The target is a bacterial helix-turn-helix transcriptional regulator, possibly a single domain of it: MHRHYTTFGQRIRTLRIAKGYTLREFARLLDVSPTYISQIEQDRSNPPAEERIVRMSELFGLDADELLAHAGRVADDLPAIIRREPRALATFLRTANGLSADAITRLTQQAQDLQHERDSNDHDDPGCPLPGQETD

The binder is a nanobody, a single antibody domain of 118 residues, which starts as: QVQLVESGGGLVQAGGSLRLSCAASGSTSSIDDMGWYRQAPGKERELVAAIILKTPNTYYADSVKGRFTISRDNAKNTVYLQMNSLKPEDTAVYYCAADAYDDDADYWGQGTQVTVSS

Predicted complex (target, then binder):
């Protein structure tokens, strides 16, 4: 049985309690009222705007993408990234759907290796001086 | 208003067990979650275990997982912390706490000392 059926409010409540924040402490750290927090945690309000969810993730020490996913969202920069190469990235994501977390991590490492190859090729800058210029 | 009274603390040898109780009184229907916190000398207070009362999900600090169990007796308005395989580092004052959404407040007990000797 997967644990992905918790609501955003239930998740926030779980994380707040696990961090040991009381209701009033958490509200103060987010600069909101305790009533606002209780409404979110009881699922009586929609999840907040992305900026507040990012702040919550910082307080919890979590990646913001995980918490945004609980709100049924993706980070605002991801749609723009996909639109830069729409056919290739849409195909990639549909192909990768259903892979294990370990497999996704391996693909991420491969993408990082490709970025390092590109950065290494950019180090062919001929402006790197020889050491003999620094002595008298 | 809610009042919390802890009991069950004491001195125990390492490897032993204790059961803490937290009895709630007053407007107890307003309580939404309850938890146990502890504070050792010179350290910040830390969460030990917590329970959401209406959908009894439980939460534990990593240091106590598998050793401690939180539970509730709804008929008695009492929350328990069963502490097994106790270690000297579990020595602390243990506090019961409760959040009440309708009050926009949290409530605390006076604390009970747990001392684990080697």
């Amino acid at each position: 049985m997967h644990r992905h059926y918790t609501t955003f409010g239930q998740r926030i409540r779980t994380l707040r309690i696990a961090k040991g924040y009381t209701l009033r402490e958490f509200a103060r750290l987010l600069d909101v009222s305790p009533t606002y927090i209780s409404q979110i945690e009881q699922d009586r309000s929609n999840p907040p705007a992305e900026e507040r969810i990012v702040r919550m993730s910082e307080l919890f020490g979590l990646d913001a993408d995980e918490l945004l996913a609980h709100a049924g969202r993706v980070a605002d920069d991801l749609p723009a990234i996909i639109r830069r190469e729409p056919r290739a990235l849409a195909t990639f994501l549909r192909t990768a759907n259903g892979l294990s977390a370990d497999a996704i991590t391996r693909l991420t490492q491969q993408a990082q290796d490709l970025q390092h190859e590109r950065d290494s090729n950019d180090h062919d800058d001929p402006g790197c001086p020889l050491p003999g210029q620094e002595t008298d | 208003q809610v009042q919390l009274v802890e009991s069950g603390g004491g001195l125990v040898q390492a490897g032993g067990s204790l059961r803490l109780s937290c009895a709630a009184s007053g407007s107890t229907s307003s309580i939404d979650d309850m938890g146990w916190y502890r504070q050792a000398p010179g350290k910040e207070r830390e969460l030990v275990a917590a329970i959401i009362l209406k959908t009894p999900n439980t939460y534990y600090a990593d240091s106590v997982k598998g050793r401690f169990t939180i539970s509730r007796d709804n008929a008695k308005n009492t929350v328990y912390l069963q502490m097994n395989s106790l270690k000297p580092e579990d020595t602390a004052v243990y506090y019961c706490a409760a959040d009440a959404y309708d009050d926009d407040a949290d409530y605390w007990g006076q604390g009970t000392q747990v001392t684990v000797s080697s």

Proteins of this family typically bind DNA. The surface considered here is mostly helical. On the target, R13, T14, R16, I17 and A18 lie on one helical stretch, and the loop G20, Y21 and T22 leads to L23, R24 and E25. P34, T35, S38, E41 and Q42 form a further helical patch. The site is therefore mixed: arginines offer positive charge, I17, A18 and L23 offer greasy surface, and the loop exposes backbone.

Binder residues are numbered sequentially along the chain. Its three variable loops, CDR1, CDR2 and CDR3, supply most of the positions discussed, and the starting design has no confidently modelled placement on the target. Structures and binding effects alike are computed, not measured: each verdict reflects how a structure prediction model rated the interface.

### D99E

The first candidate changes one acid to another in CDR3. Looking at D99E, the predicted binding verdict is favorable, by a large margin, and the substitution is carried forward. D99 has no dependable contacts to describe, because the starting pose is uncertain. E99 forms a salt bridge with target R16, and its side chain hydrogen-bonds to the backbone of target L23. Glutamate keeps the negative charge but is one methylene longer, which may help it reach both partners.

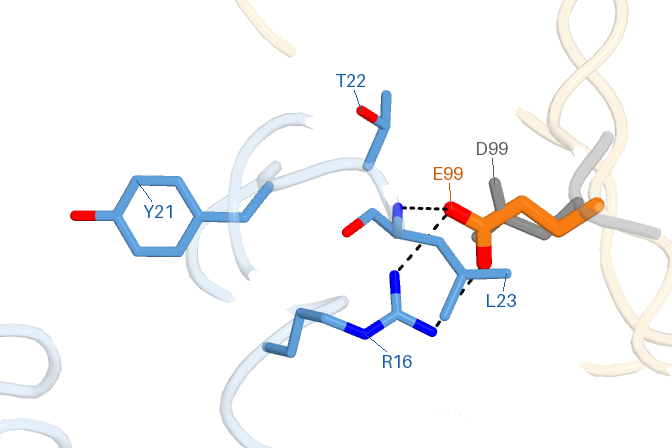
Close-up of D99E with target residues R16, Y21, T22 and L23; the old side chain is gray, the new one orange and the target blue. Throughout, dashed lines are the polar contacts of just the one model drawn; a bond that most other predictions lack is treated as absent in the text.

### Y59T + E99I + D106K

This candidate alters CDR2 at position 59 and CDR3 at 99 and 106. The Y59T + E99I + D106K variant's predicted affinity for the target decreased sharply, so the running best stays unchanged. There, Y59 packs against target T14, I17 and A18, E99 holds R16 and L23, and D106 contacts T22 and R24, with a side-chain hydrogen bond to the R24 backbone. The variant has no confident placement. Losing two acids near target arginines, one of them to a lysine, is a plausible cause, but the three effects cannot be separated.

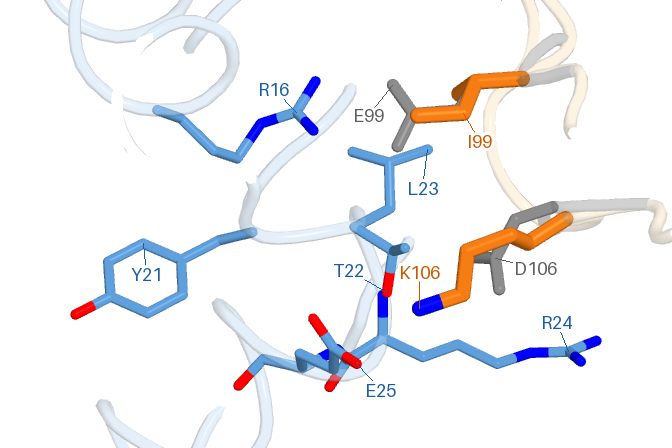
Close-up of D106K and E99I, with the variant laid onto the earlier design's pose and target residues R16, Y21, T22, L23, R24 and E25 drawn.

### Y101L

Here a CDR3 tyrosine becomes leucine. With Y101L, the modelled affinity of the binder for the target falls, and the substitution is dropped. Y101 hydrogen-bonds to target R13 and E41 and packs against R13, L23, S38, E41 and Q42. L101 keeps packing only on R13 and Q42, though its backbone gains a hydrogen bond to S38. Elsewhere, binder D102 gains a salt bridge with target R44, while I52 and D106 lose contacts. Leucine is greasy but has no hydroxyl, so it cannot replace the tyrosine's polar contacts, which probably contributes to the loss.

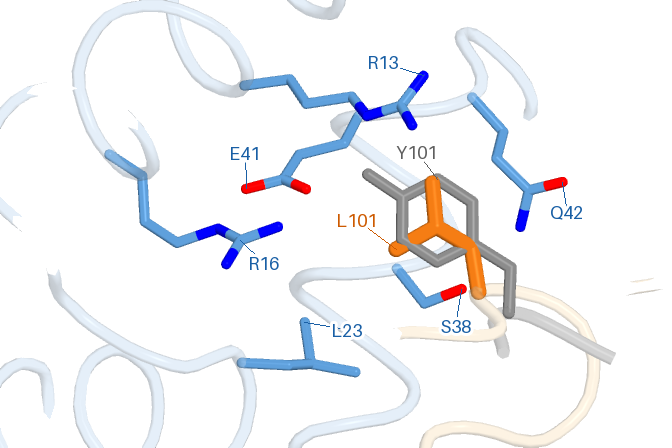
Close-up of Y101L with target residues R13, R16, L23, S38, E41 and Q42.

### Y59R

Position 59 in CDR2 is now tested alone, with arginine. The Y59R variant is predicted to show much weaker binding than the running best, which keeps its tyrosine. Y59 lies against T14, I17 and A18 of the target; with R59, no reliable placement remains. A likely reason is that a charged side chain suits this largely nonpolar patch poorly, and the target already has several arginines nearby.

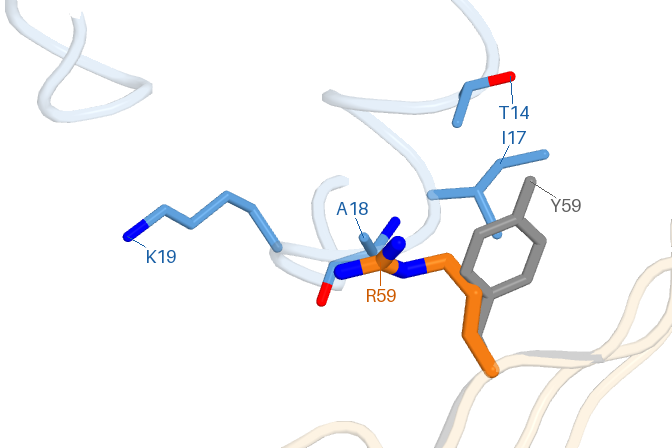
Close-up of Y59R, with the variant laid onto the earlier design's pose and target residues T14, I17, A18 and K19 drawn.

### Y101W + D104F + D106A

Three CDR3 positions change together. Y101W + D104F + D106A, compared with the running best, is predicted to reduce affinity for the target greatly, and none of the three is kept. Before the change, Y101 spans R13, L23, S38, E41 and Q42, D104 hydrogen-bonds to target T35 and S38, and D106 reaches T22 and R24. Afterwards the model gives no confident pose. The candidate swaps two acids for uncharged residues and enlarges two side chains, so lost polar contacts and crowding are both possible; the trio does not say which matters most.

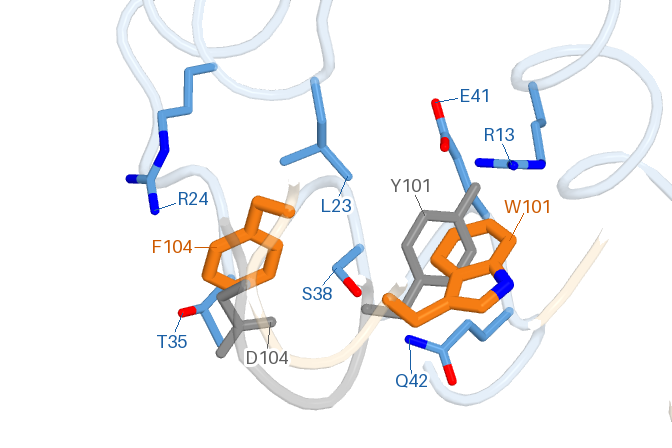
Close-up of D104F and Y101W with target residues R13, L23, R24, T35, S38, E41 and Q42.

### D33H + A100S + D102E

This candidate touches CDR1 at 33 and CDR3 at 100 and 102. In this model, D33H + A100S + D102E appears to leave the binder better at binding the target, and all three substitutions are carried forward. The contacts do not explain why. D33 makes a salt bridge with target R13 and packs on I17; H33 keeps only the packing. S100 comes no more than loosely near L23, and position 102 has no steady target contact before or after. Two hydrogen bonds elsewhere, from D32 to R13 and from D106 to the R24 backbone, also disappear. No single substitution can be credited.

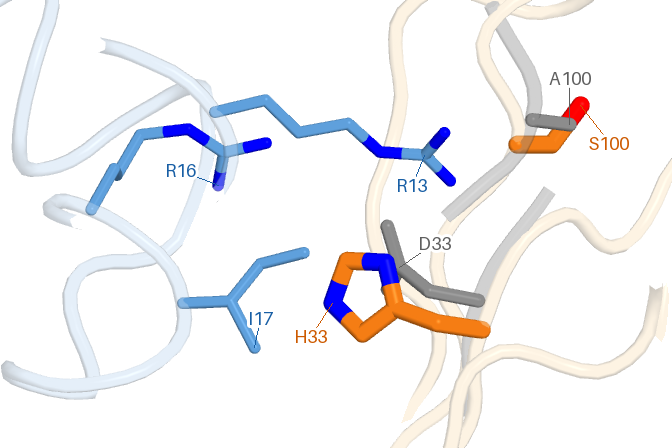
Close-up of D33H and A100S with target residues R13, R16 and I17.

### S100G

The serine just introduced in CDR3 becomes glycine. Looking at S100G, the predicted binding verdict is neutral, and the running best retains S100. Both residues make only marginal contact with target L23. With so little interface at stake, removing the small polar side chain would be expected to matter little here.

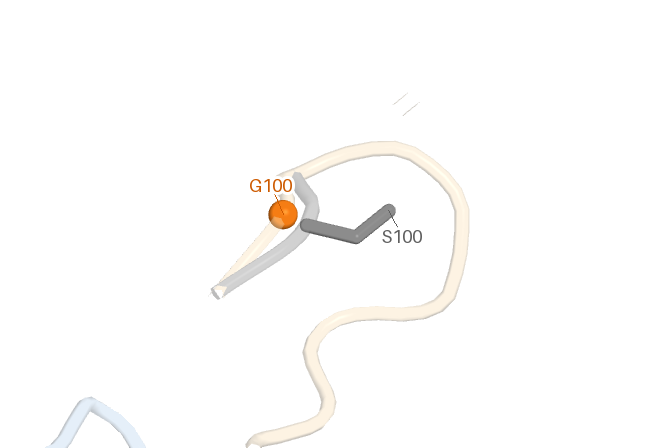
Close-up of S100G, with no target residue close enough to be drawn.

### H33F + D104T + A105D

One CDR1 and two CDR3 positions change. The H33F + D104T + A105D variant's predicted affinity for the target decreased, and the running best stands. F33 packs on target I17 just as H33 does. T104 loses the hydrogen bonds that D104 makes to T35 and S38, but packs on P34 and T35. D105 gains a salt bridge with R24, where A105 makes only slight contact. Y37, a framework residue of the binder, loses its side-chain hydrogen bond to the G20 backbone. The new charge pair evidently does not offset the rest, though which change costs most is unresolved.

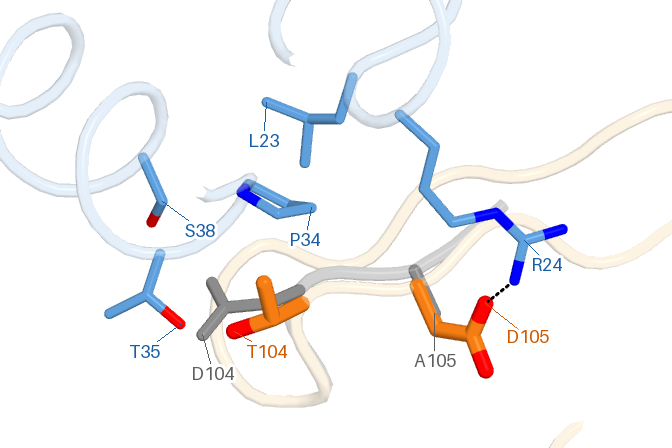
Close-up of D104T and A105D with target residues L23, R24, P34, T35 and S38.

### Y59S + S100L + Y101R

CDR2 position 59 changes along with CDR3 positions 100 and 101. With Y59S + S100L + Y101R, the computed affinity of the binder for the target falls steeply, and nothing is carried forward. S59 retains only the A18 contact, losing T14 and I17. R101 sits loosely near Q42, whereas Y101 hydrogen-bonds to R13 and E41 and packs broadly around them. L100 finds no steady target contact. Two aromatic rings are lost at once, and the new arginine lies in a region that contains target R13, so reduced packing and charge repulsion may both contribute.

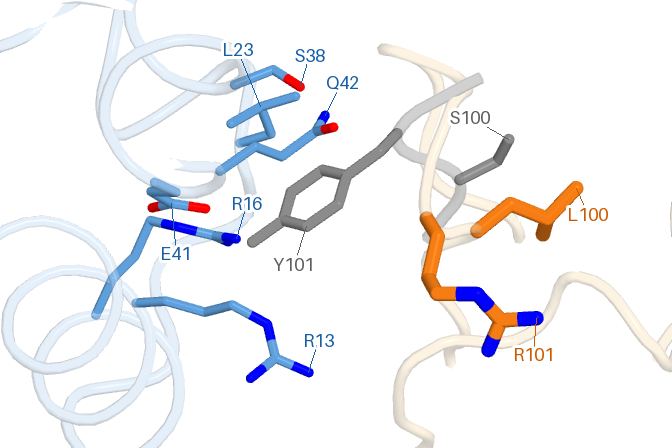
Close-up of Y101R and S100L with target residues R13, R16, L23, S38, E41 and Q42.

### Y59F + D104A + D106E

This candidate combines one CDR2 substitution with two in CDR3. The Y59F + D104A + D106E variant is expected to show stronger binding than the running best, and it becomes the new one. F59 packs on T14, I17 and A18 exactly as Y59 does. A104 gives up hydrogen bonds to T35 and S38 but packs on P34 and T35. The largest visible gain is at 106: D106 only packs on T22, while E106 also forms a salt bridge with R24 and hydrogen bonds involving T22, L23 and R24. The longer acid may reach R24 better, but the trio does not isolate its contribution.

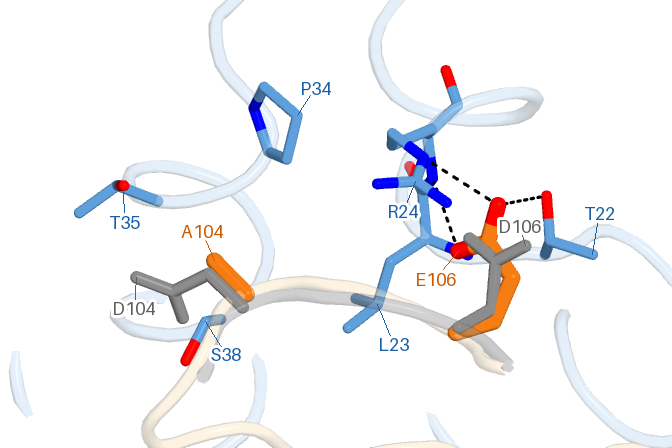
Close-up of D106E and D104A with target residues T22, L23, R24, P34, T35 and S38.

### H33N + F59Y + Y101L

Positions in all three CDRs change, with 59 returning to tyrosine. H33N + F59Y + Y101L, compared with the running best, is predicted to preserve affinity for the target; the running best is not replaced. N33 adds a hydrogen bond to target R13 while still packing on I17. Y59 makes the same contacts as F59. L101 loses the hydrogen bonds to R13 and E41 but keeps most of the packing and the backbone hydrogen bond to S38. The polar contact gained at 33 may partly compensate for those lost at 101.

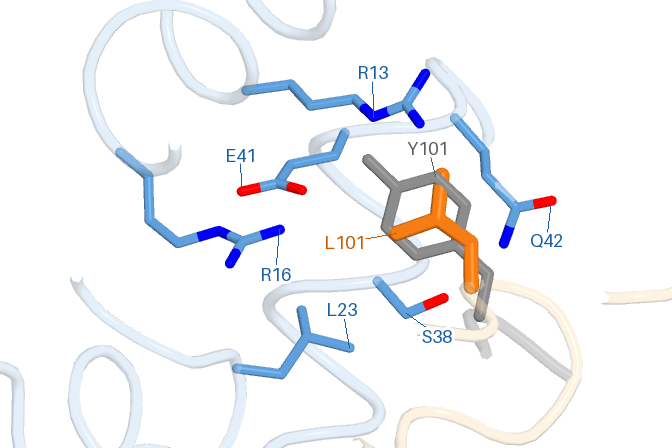
Close-up of Y101L with target residues R13, R16, L23, S38, E41 and Q42.

### S100G, in the newer background

The same CDR3 substitution is now made in a binder carrying F59, A104 and E106. In this model, S100G appears to leave the binder worse at binding the target, so S100 stays. The direct change is small: S100 grazes L23, and G100 has no steady contact. Neighbors shift more. Y101 no longer packs on R13, A104 trades T35 for L23, and E106 loses its hydrogen bond to the L23 backbone. Glycine is more flexible than serine, which could loosen the loop.

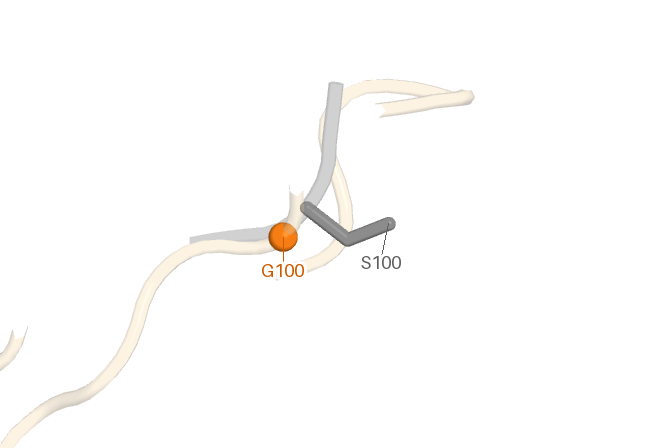
Close-up of S100G in the newer background, with no target residue close enough to be drawn.

### I52L

In CDR2, isoleucine is exchanged for its isomer leucine. Looking at I52L, the modelled binding verdict is neutral, and I52 is retained. I52 packs on target R13 and I17, while L52 keeps only R13. The two side chains are equally greasy and alike in size, which fits a small effect despite the lost contact.

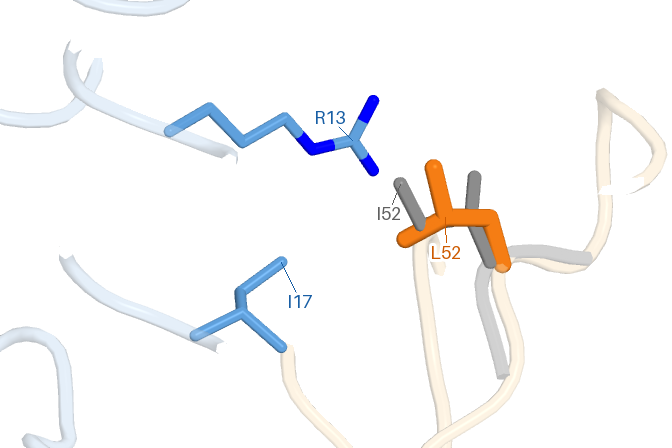
Close-up of I52L with target residues R13 and I17.

### I52G + F59Y + E99M

Two CDR2 substitutions join one in CDR3. The I52G + F59Y + E99M variant's predicted affinity for the target decreased, leaving the running best in place. The binder also settles in a different pose, so contacts cannot be compared one for one. G52 has no steady contact, Y59 moves to target L15, and M99 packs on I17 and A18 instead of pairing with R16. Methionine cannot form the salt bridge that E99 makes, a likely contributor, although the altered pose blurs the cause.

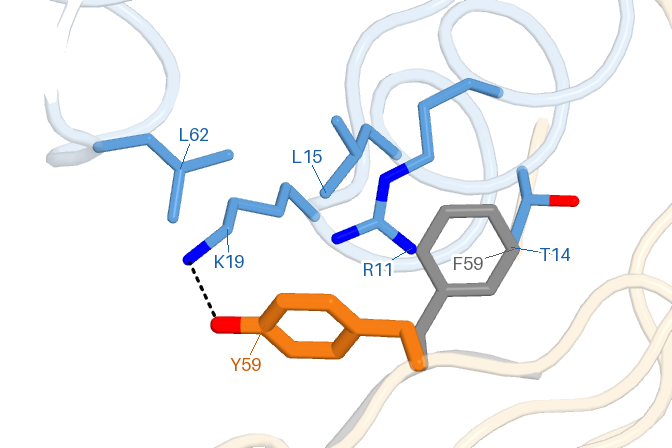
Close-up of F59Y, with the old binder laid onto the new pose and target residues R11, T14, L15, K19 and L62 drawn.

### E99D + Y101K + A105L

Three CDR3 positions change. With E99D + Y101K + A105L, the predicted affinity of the binder for the target falls by a large margin, and the candidate is set aside. D99 keeps the salt bridge with R16 but loses the hydrogen bond to the L23 backbone. K101 is left with contacts to Q42 alone, missing R13, L23, S38 and E41. L105 touches L23 and R24 as lightly as A105 does. Replacing an aromatic residue with a positive charge near R13 is a plausible part of the loss, though not an isolated one.

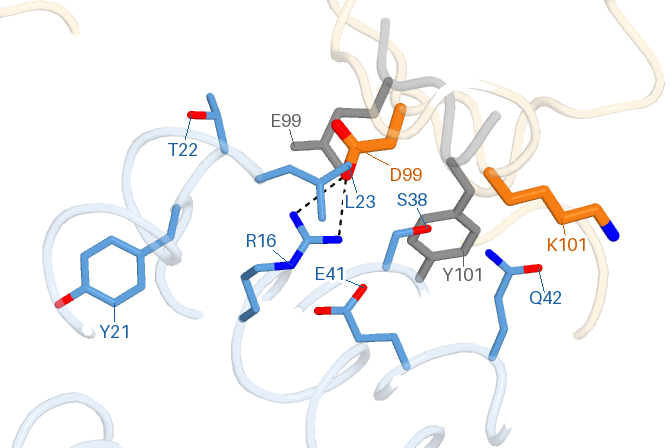
Close-up of Y101K and E99D with target residues R16, Y21, T22, L23, S38, E41 and Q42.

### E106Y

Position 106 in CDR3 is now tested alone. The E106Y variant is predicted to show weaker binding than the running best, which keeps its glutamate. E106 pairs with R24 and hydrogen-bonds around T22, L23 and R24; Y106 only packs on T22. Backbone hydrogen bonds from D103 and A104 to R24 appear, but framework residue R45 loses its salt bridge with target E25, and Y37 and L47 lose packing on G20. Tyrosine carries no negative charge to match R24, which probably accounts for part of the drop.

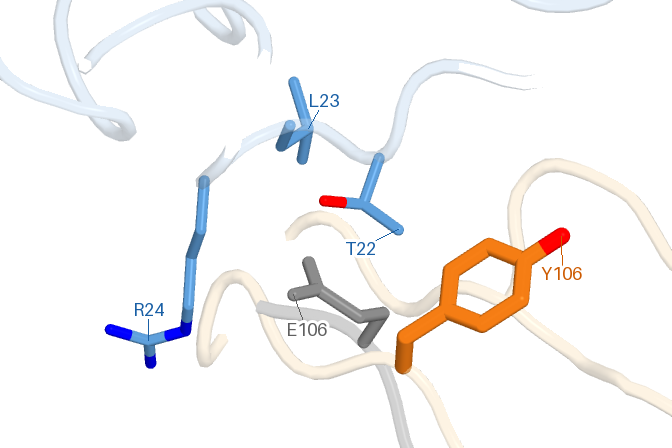
Close-up of E106Y with target residues T22, L23 and R24.

### D32I + Y101F + E106P

This candidate changes CDR1 at 32 and CDR3 at 101 and 106. D32I + Y101F + E106P, compared with the running best, is predicted to reduce affinity for the target severely, and it is not adopted. D32 only brushes R13, but Y101 and E106 are both extensively engaged. The variant has no confident pose. Phenylalanine lacks the tyrosine's hydroxyl, and proline can offer neither the charge nor the side-chain hydrogen bonds of E106; either could contribute.

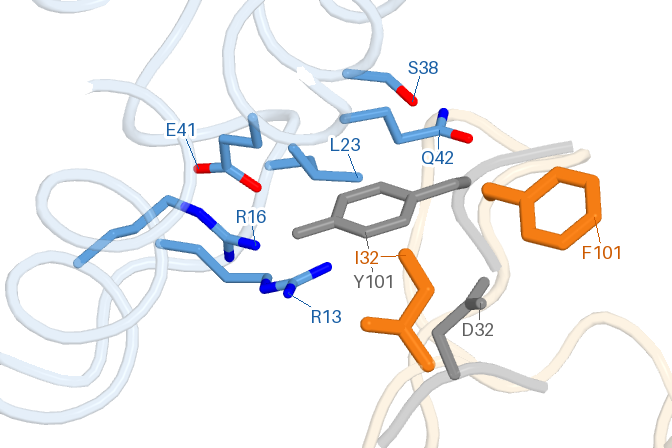
Close-up of Y101F and D32I with target residues R13, R16, L23, S38, E41 and Q42.

### The final design

The overall best is the candidate that introduced Y59F + D104A + D106E, built on D99E and D33H + A100S + D102E. It is predicted to bind far better than the start, with moderate confidence in its interface: QVQLVESGGGLVQAGGSLRLSCAASGSTSSIDHMGWYRQAPGKERELVAAIILKTPNTFYADSVKGRFTISRDNAKNTVYLQMNSLKPEDTAVYYCAAESYEDAAEYWGQGTQVTVSS

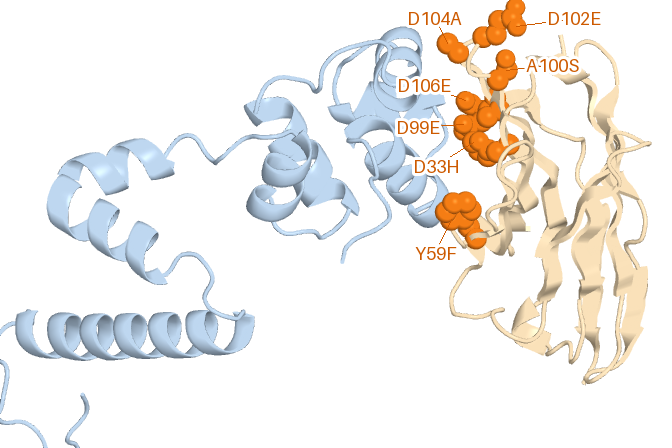
The whole final complex, with the target pale blue, the binder pale orange and the side chains that differ from the start shown as orange spheres.

### What this target wants from a binder

The predictions favor acids facing the target's arginines. At binder position 99, glutamate is the clearest choice: the single change from aspartate gives a large predicted gain, and every candidate that removes it does worse, though always in company. At 106, glutamate engages R24 and its surroundings. Tyrosine alone is predicted to weaken binding there, and lysine, alanine and proline appear only in combinations that fare much worse.

Position 59 needs an aromatic side chain against T14, I17 and A18. Tyrosine and phenylalanine both serve; arginine alone is strongly disfavored, and threonine and serine occur only in poor combinations.

At 101, tyrosine is the safest choice, joining polar contacts to R13 and E41 with broad packing. Leucine alone is unfavorable in an early background, yet tolerated later alongside H33N and F59Y. Tryptophan, arginine, lysine and phenylalanine all come in combinations with large predicted losses.

Other positions are more forgiving or less certain. Position 52 accepts isoleucine or leucine. Alanine works at 104 within the final combination. Histidine at 33 keeps contact with I17, and asparagine may also do. Serine at 100 is preferable to glycine in the final background, though the two were equivalent earlier. In the framework, Y37, R45, L47 and W108 support the contact around A18, the loop and E25.

What the predictions advise against is placing positive charge at 59, 101 or 106, or giving up the acids at 99 and 106. They also caution that a new contact, such as the salt bridge from D105, need not bring a better overall result.